# An antibody Fv against a bacterial 4VR domain

A lysine on one of the target's helices was the most distinctive residue of this site: in the starting complex, the antibody's light-chain CDR-L3 met it with backbone hydrogen bonds and a salt bridge. The target was a bacterial 4-vinyl reductase (4VR) domain-containing protein, possibly a single domain of it. The structures and binding effects described here were all inferred by computation, and none was observed experimentally.

Target sequence: MEKFNFKWSDLGDLAEGRPNLGMDTSVEVYRLMQYTMRAVLEKEFGDQKTREILVKAGRLAGVEFCTNILDKSLEVNKFIAQLHEKLLEFKIGVLKVEKMDHDFVKVIVTVSEDLDCSGLPVSGNTVCDYDEGFFQGIFETYTSQNFVVKEIDCWSTGERTCRFTINKNLIEG

Starting Fv: VH: QVQLVESGGNVVQPGRSLRLSCTASGFTFSNSSMHWVRQAPDKGLEWVAIILGDGYFKFYADSVKGRFTISRDNSKDTLYLQMNSLRAEDTAVYYCAKGGPSVSSFWILDVWGQGTTVTVSS VL: DIQMTQSPSTLSASVGDRVTITCRASQSVDKSLAWYQQKPGKAPKLLIYKASILQSGVPSRFSGSGSGTEFTLTISGLQPDDFATYYCQQLFGSDTFGQGTKVEIK

Numbering runs sequentially along each chain, not by an antibody scheme. The lysine was target K78. Its helix also presented A81, H84 and E85 to the heavy chain, while the preceding target loop, including D71, S73 and E75, faced the light chain. Each mutant was built on and compared with the reference, meaning the best design up to that point.

## Heavy-chain Y56→G

Heavy-chain Y56→G ranked far worse than the starting design. In CDR-H2, the tyrosine had packed against target H84 and K96, bridging the helix and a neighbouring strand. The mutant could not be placed with confidence. Glycine removes the whole side chain and loosens the backbone, and either effect could have been responsible.

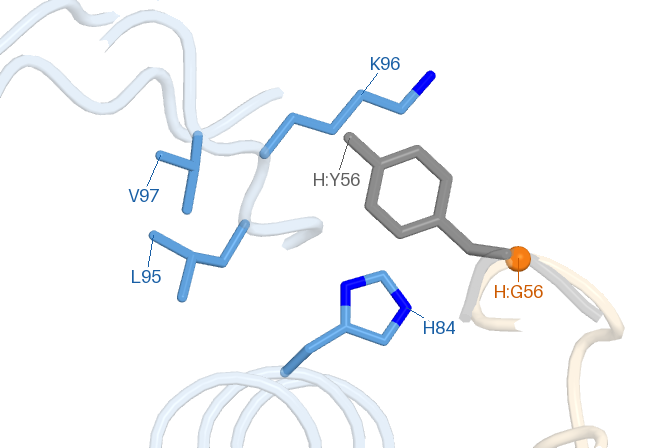
Heavy-chain Y56→G laid onto the reference pose near target H84, L95, K96 and V97, with the old side chain gray, the new residue orange and the target blue. The close-ups each come from a single predicted structure, whose polar contacts are dashed; the text counts only contacts that most of the models share.

## Heavy-chain G53→N and F59→I, light-chain D95→N

Predicted affinity fell sharply with heavy-chain G53→N and F59→I plus light-chain D95→N. The backbone of G53 had hydrogen-bonded to target E85, F59 had rested on target N77 and A81, and D95 had formed the salt bridge with target K78. Neutral asparagine cannot keep that charge pairing, but with simultaneous mutations and no reliable pose, the cause stayed open.

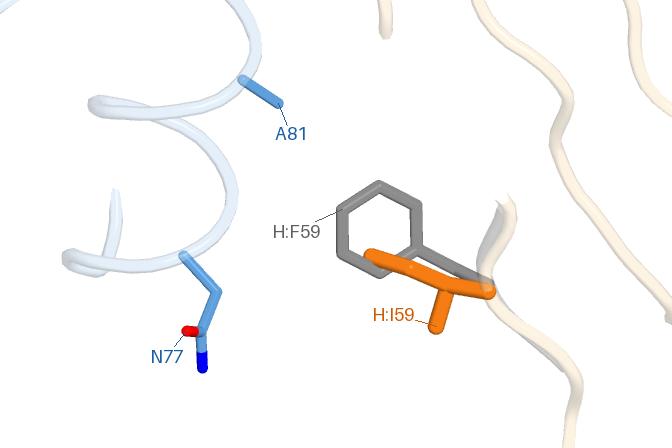
Heavy-chain F59→I laid onto the reference pose beside target N77 and A81.

## Heavy-chain Y56→N

By the model, heavy-chain Y56→N was much less likely to bind. No dependable complex emerged. A small polar amide probably could not replace the ring's broad contact with target H84 and K96. Since asparagine fared badly too, glycine's flexibility seemed a weaker explanation than loss of the ring.

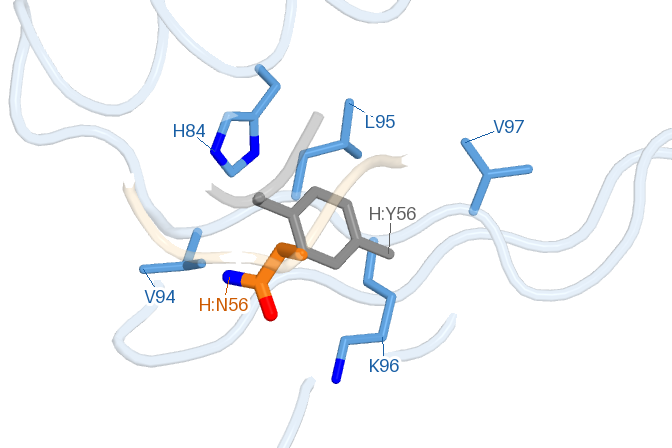
Heavy-chain Y56→N with target H84, V94, L95, K96 and V97.

## Light-chain S32→G

The light-chain S32→G mutant ranked far lower. This CDR-L1 serine had hydrogen-bonded to both the backbone and the side chain of target S73. Without it the binding mode was uncertain, suggesting that a side chain here helped seat the target loop or steady CDR-L1.

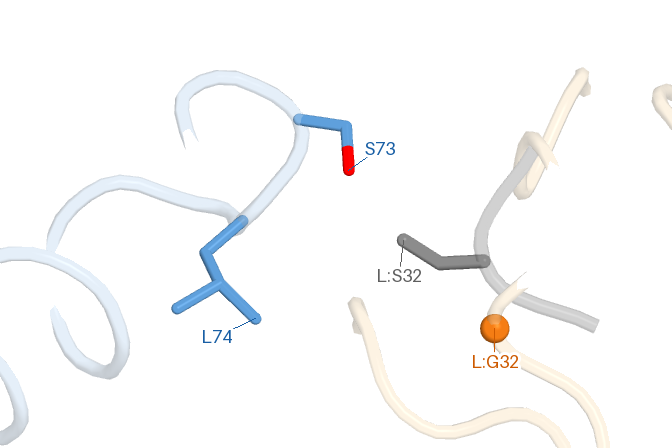
Light-chain S32→G beside target S73 and L74.

## Light-chain G93→S

Light-chain G93→S increased predicted affinity and became the reference. The glycine had offered a backbone hydrogen bond to target K78; in this model the serine packed against target E75 instead. A small polar side chain suits the edge of a charged loop, and it may also have restrained CDR-L3.

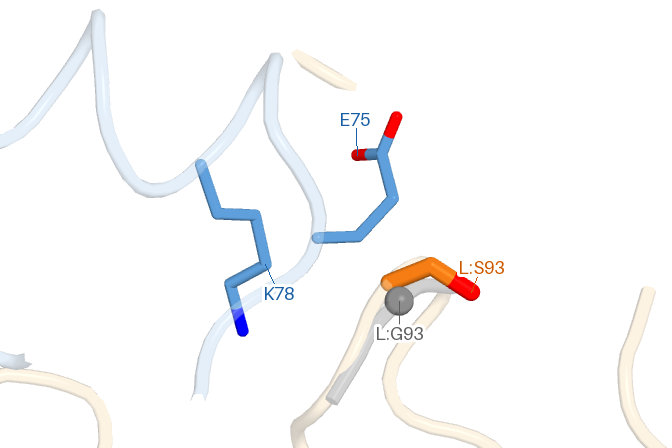
Light-chain G93→S with target E75 and K78.

## Light-chain F92→K

Light-chain F92→K left the ranking essentially unchanged and was not adopted. The phenylalanine had lain across target S73, L74 and E75. Lysine gave up that packing but kept the backbone-to-backbone hydrogen bond with E75, so the ring itself appeared dispensable. No salt bridge to the glutamate formed.

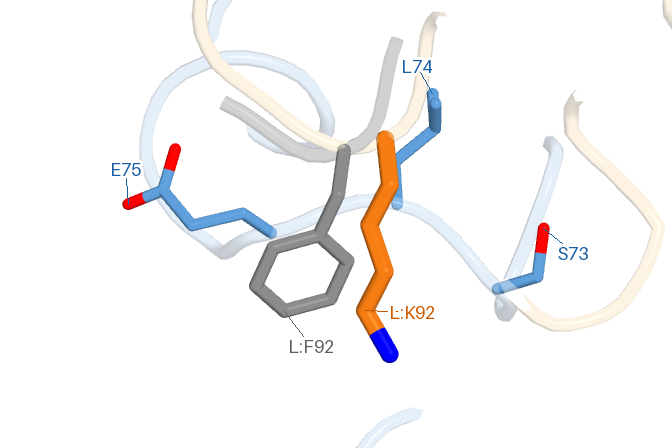
Light-chain F92→K with target S73, L74 and E75.

## Heavy-chain S30→E, light-chain K50→T and F92→L

Combining heavy-chain S30→E with light-chain K50→T and F92→L produced a large drop in predicted affinity. S30 had only grazed target E85, and a glutamate there could bring like charges together. K50, in CDR-L2, had made a salt bridge with target D71 and a hydrogen bond with target S73, while F92 had covered the same loop. Losing that salt bridge was a plausible cause, though the mutant's placement was too uncertain to tell.

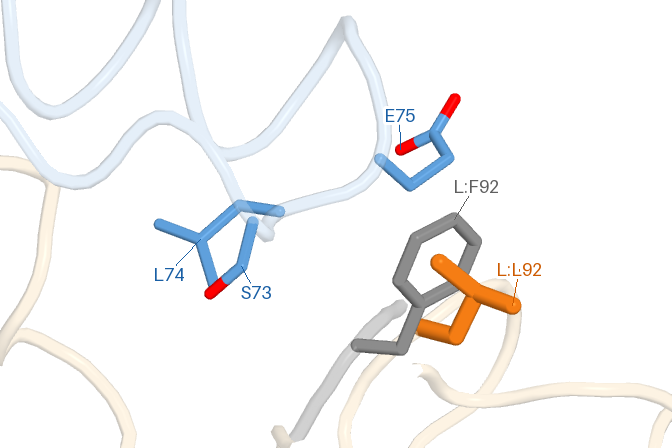
Light-chain F92→L laid onto the reference pose at target S73, L74 and E75.

## Heavy-chain S30→R and Y56→T, light-chain S93→Y

With heavy-chain S30→R and Y56→T and light-chain S93→Y, the Fv ranked much worse. It had no trustworthy pose. Arginine might have complemented target E85, but threonine removed the ring from target H84 and K96, and tyrosine put considerable bulk where serine had met target E75. The result agreed with the earlier Y56 mutants without isolating that position.

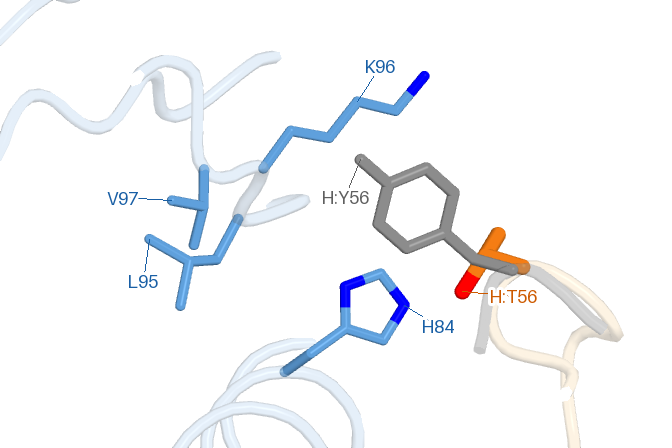
Heavy-chain Y56→T laid onto the reference pose near target H84, L95, K96 and V97.

## Heavy-chain V103→F and F106→P, light-chain F92→Y

Heavy-chain V103→F and F106→P, together with light-chain F92→Y, ranked far below the reference. In CDR-H3, V103 had packed on target I69 and L70, whereas phenylalanine merely brushed target K86. Proline barely reached target Q82, where F106 had packed on both Q82 and E85. Light-chain Y92 stayed on target L74 and E75, backbone bond included, but left S73, as did the hydrogen bond from light-chain K50. The contacts pointed mostly to a poorer CDR-H3 fit, though no mutation was tested separately.

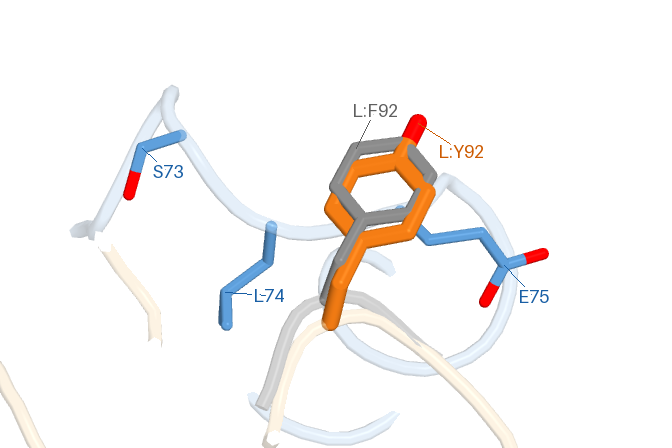
Light-chain F92→Y with target S73, L74 and E75.

## Light-chain F92→N

Predicted affinity decreased with light-chain F92→N. Asparagine traded the ring's packing for a hydrogen bond to the backbone of target S73 and kept the backbone bond to target E75. Heavy-chain Y56 also gained a hydrogen bond to the backbone of target V97, and light-chain S94 a backbone bond to target K78. These gains did not explain the decline. Since lysine had been tolerated, the position may prefer a longer side chain with some nonpolar surface.

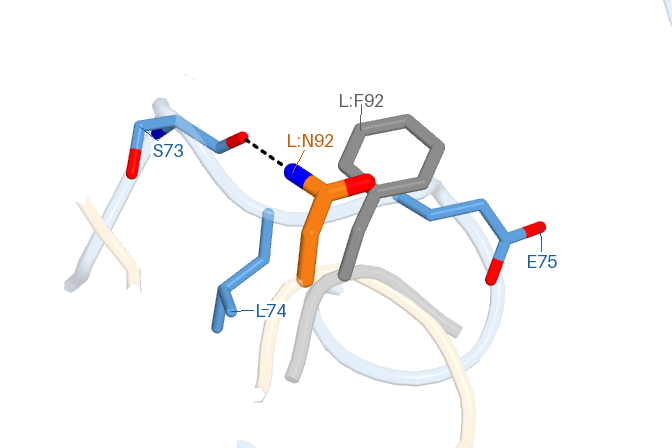
Light-chain F92→N with target S73, L74 and E75.

## Heavy-chain W107→H

Heavy-chain W107→H made binding far less likely in the model. The CDR-H3 tryptophan had packed against target L74, K78 and A81, where the loop meets the helix. The mutant lacked a convincing pose. Histidine is smaller and more polar, and presumably could not cover this largely aliphatic patch.

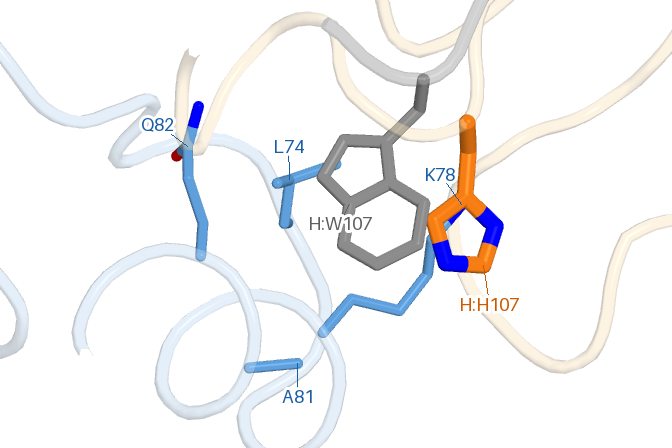
Heavy-chain W107→H laid onto the reference pose among target L74, K78, A81 and Q82.

## Light-chain S32→T

Light-chain S32→T ranked about level with the reference, which stayed in place. Serine's hydrogen bond to target S73 gave way to threonine packing on the same residue. Taken with the glycine mutant, this suggested that having a small side chain here mattered more than that particular bond.

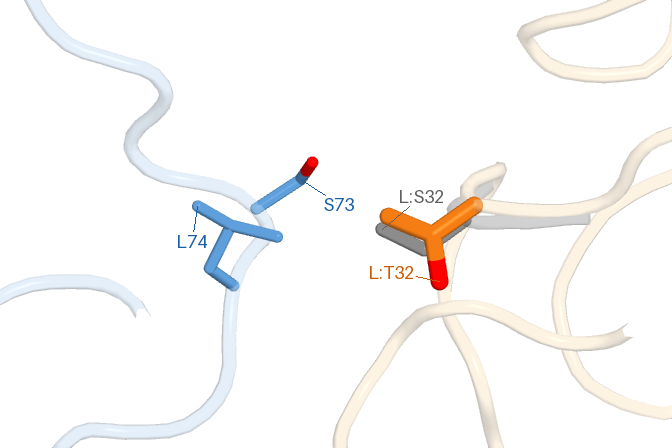
Light-chain S32→T beside target S73 and L74.

## Light-chain L91→Y

The light-chain L91→Y mutant ranked higher and was carried forward alongside G93→S. Tyrosine preserved the leucine's backbone hydrogen bond to target K78 and added packing on target L74. Light-chain S94 also gained a backbone bond to K78. The larger ring probably filled space beside L74 while leaving CDR-L3 well arranged around the lysine.

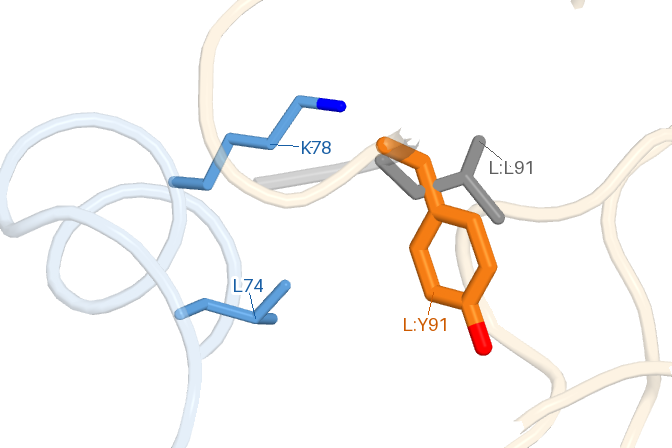
Light-chain L91→Y with target L74 and K78.

## Heavy-chain N31→D and F59→Y, light-chain F92→L

A steep loss of predicted affinity followed heavy-chain N31→D and F59→Y with light-chain F92→L. N31 had lain at the fringe of target E85, so aspartate risked repulsion. Tyrosine added a hydroxyl to the ring packed on target N77 and A81, and leucine replaced the ring over target S73, L74 and E75. With the complex unresolved, these effects could not be separated.

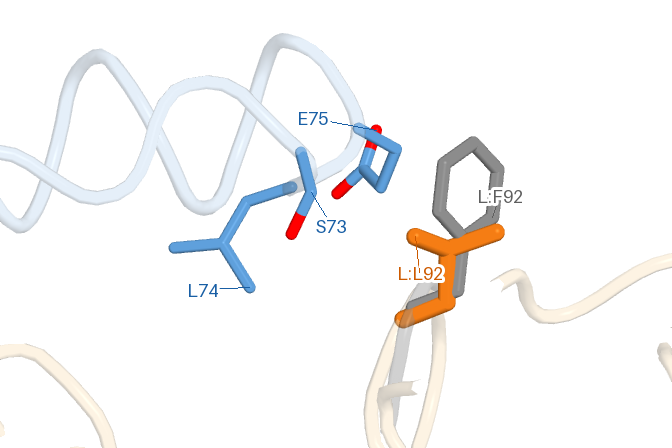
Light-chain F92→L with target S73, L74 and E75.

## Heavy-chain G53→S and F106→L, light-chain F92→K

Heavy-chain G53→S and F106→L plus light-chain F92→K ranked better, and all three entered the reference. S53 kept the backbone hydrogen bond to target E85 and added one from its hydroxyl, a good partner for a carboxylate. L106 still packed on target Q82 but no longer on E85. K92 kept the backbone bond to target E75, with its packing confined to target L74.

Elsewhere, heavy-chain L52 gained packing on target E85, heavy-chain V103 reached target Q82, and heavy-chain Y56 hydrogen-bonded to the backbone of target V97. Light-chain S94 lost its bond to target K78. F92→K had been neutral alone in an earlier background, which hinted at a heavy-chain contribution, but neither heavy-chain mutation could be credited individually.

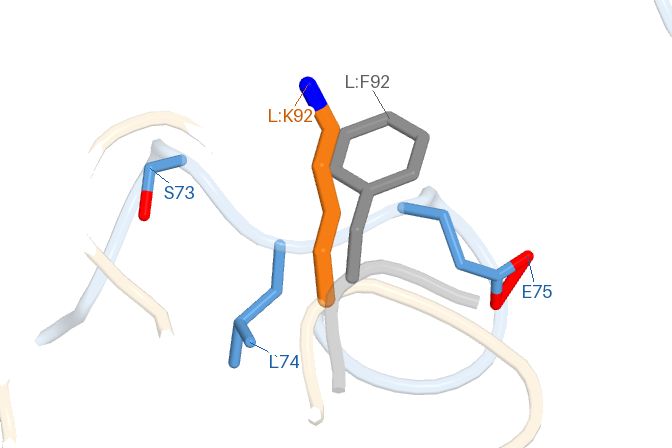
Light-chain F92→K with target S73, L74 and E75.

## Heavy-chain Y56→N, F57→V and V103→T

The heavy-chain Y56→N, F57→V and V103→T mutant ranked lower. N56 hardly contacted target H84 and lost the tyrosine's interactions with target K96 and V97. V57 kept H84 but not target I80 or A81. T103 packed on target K86 instead of I69, L70, D71 and Q82. Heavy-chain L52 picked up H84, while light-chain S93 lost a backbone bond to target K78 that it had made in this reference. Smaller or more polar side chains apparently left too much of the site uncovered.

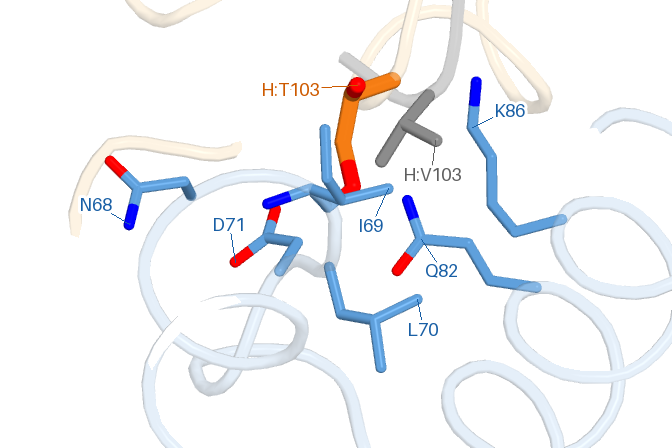
Heavy-chain V103→T with target N68, I69, L70, D71, Q82 and K86.

## Light-chain K31→S

Light-chain K31→S made no appreciable difference to predicted affinity and was not kept. Neither side chain at this CDR-L1 position touched the target consistently, which fitted the neutral result.

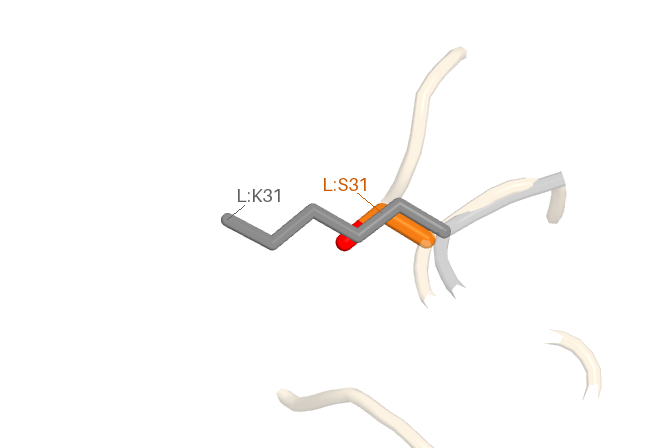
Light-chain K31→S, with no target residue close enough to be drawn.

## The final design and what the target wants

The best design carried heavy-chain G53→S and F106→L and light-chain L91→Y, F92→K and G93→S. It ranked far better than the start, with a confidently predicted interface.

Final Fv: VH: QVQLVESGGNVVQPGRSLRLSCTASGFTFSNSSMHWVRQAPDKGLEWVAIILSDGYFKFYADSVKGRFTISRDNSKDTLYLQMNSLRAEDTAVYYCAKGGPSVSSLWILDVWGQGTTVTVSS VL: DIQMTQSPSTLSASVGDRVTITCRASQSVDKSLAWYQQKPGKAPKLLIYKASILQSGVPSRFSGSGSGTEFTLTISGLQPDDFATYYCQQYKSSDTFGQGTKVEIK

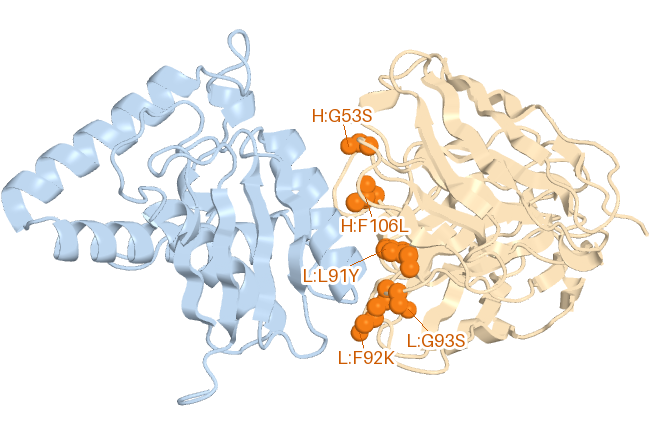
The final complex, with the target pale blue, the Fv pale orange and side chains differing from the start as orange spheres.

On the heavy chain, the predictions favored large aromatics: Y56 across target H84 and K96, and W107 against target L74, K78 and A81. F57 and F59 covered more of the helix, and V103 met target I69 and L70, though these were only mutated in combination. Hydroxyl-bearing S53 at target E85 and aliphatic L106 at target Q82 were favored as part of a set.

On the light chain, the predictions favored tyrosine at 91 and serine at 93, with backbone bonds to target K78 and the D95 salt bridge retained. K50 complemented target D71. Position 32 accepted serine or threonine, and position 92 phenylalanine or lysine, with its backbone paired to target E75.

The clearest things to avoid were shrinking heavy-chain Y56 or W107, glycine at light-chain 32 and asparagine at light-chain 92. On weaker evidence from combined mutants, the predictions also disfavored breaking either salt bridge, adding acidic residues near target E85 and putting proline at heavy-chain 106.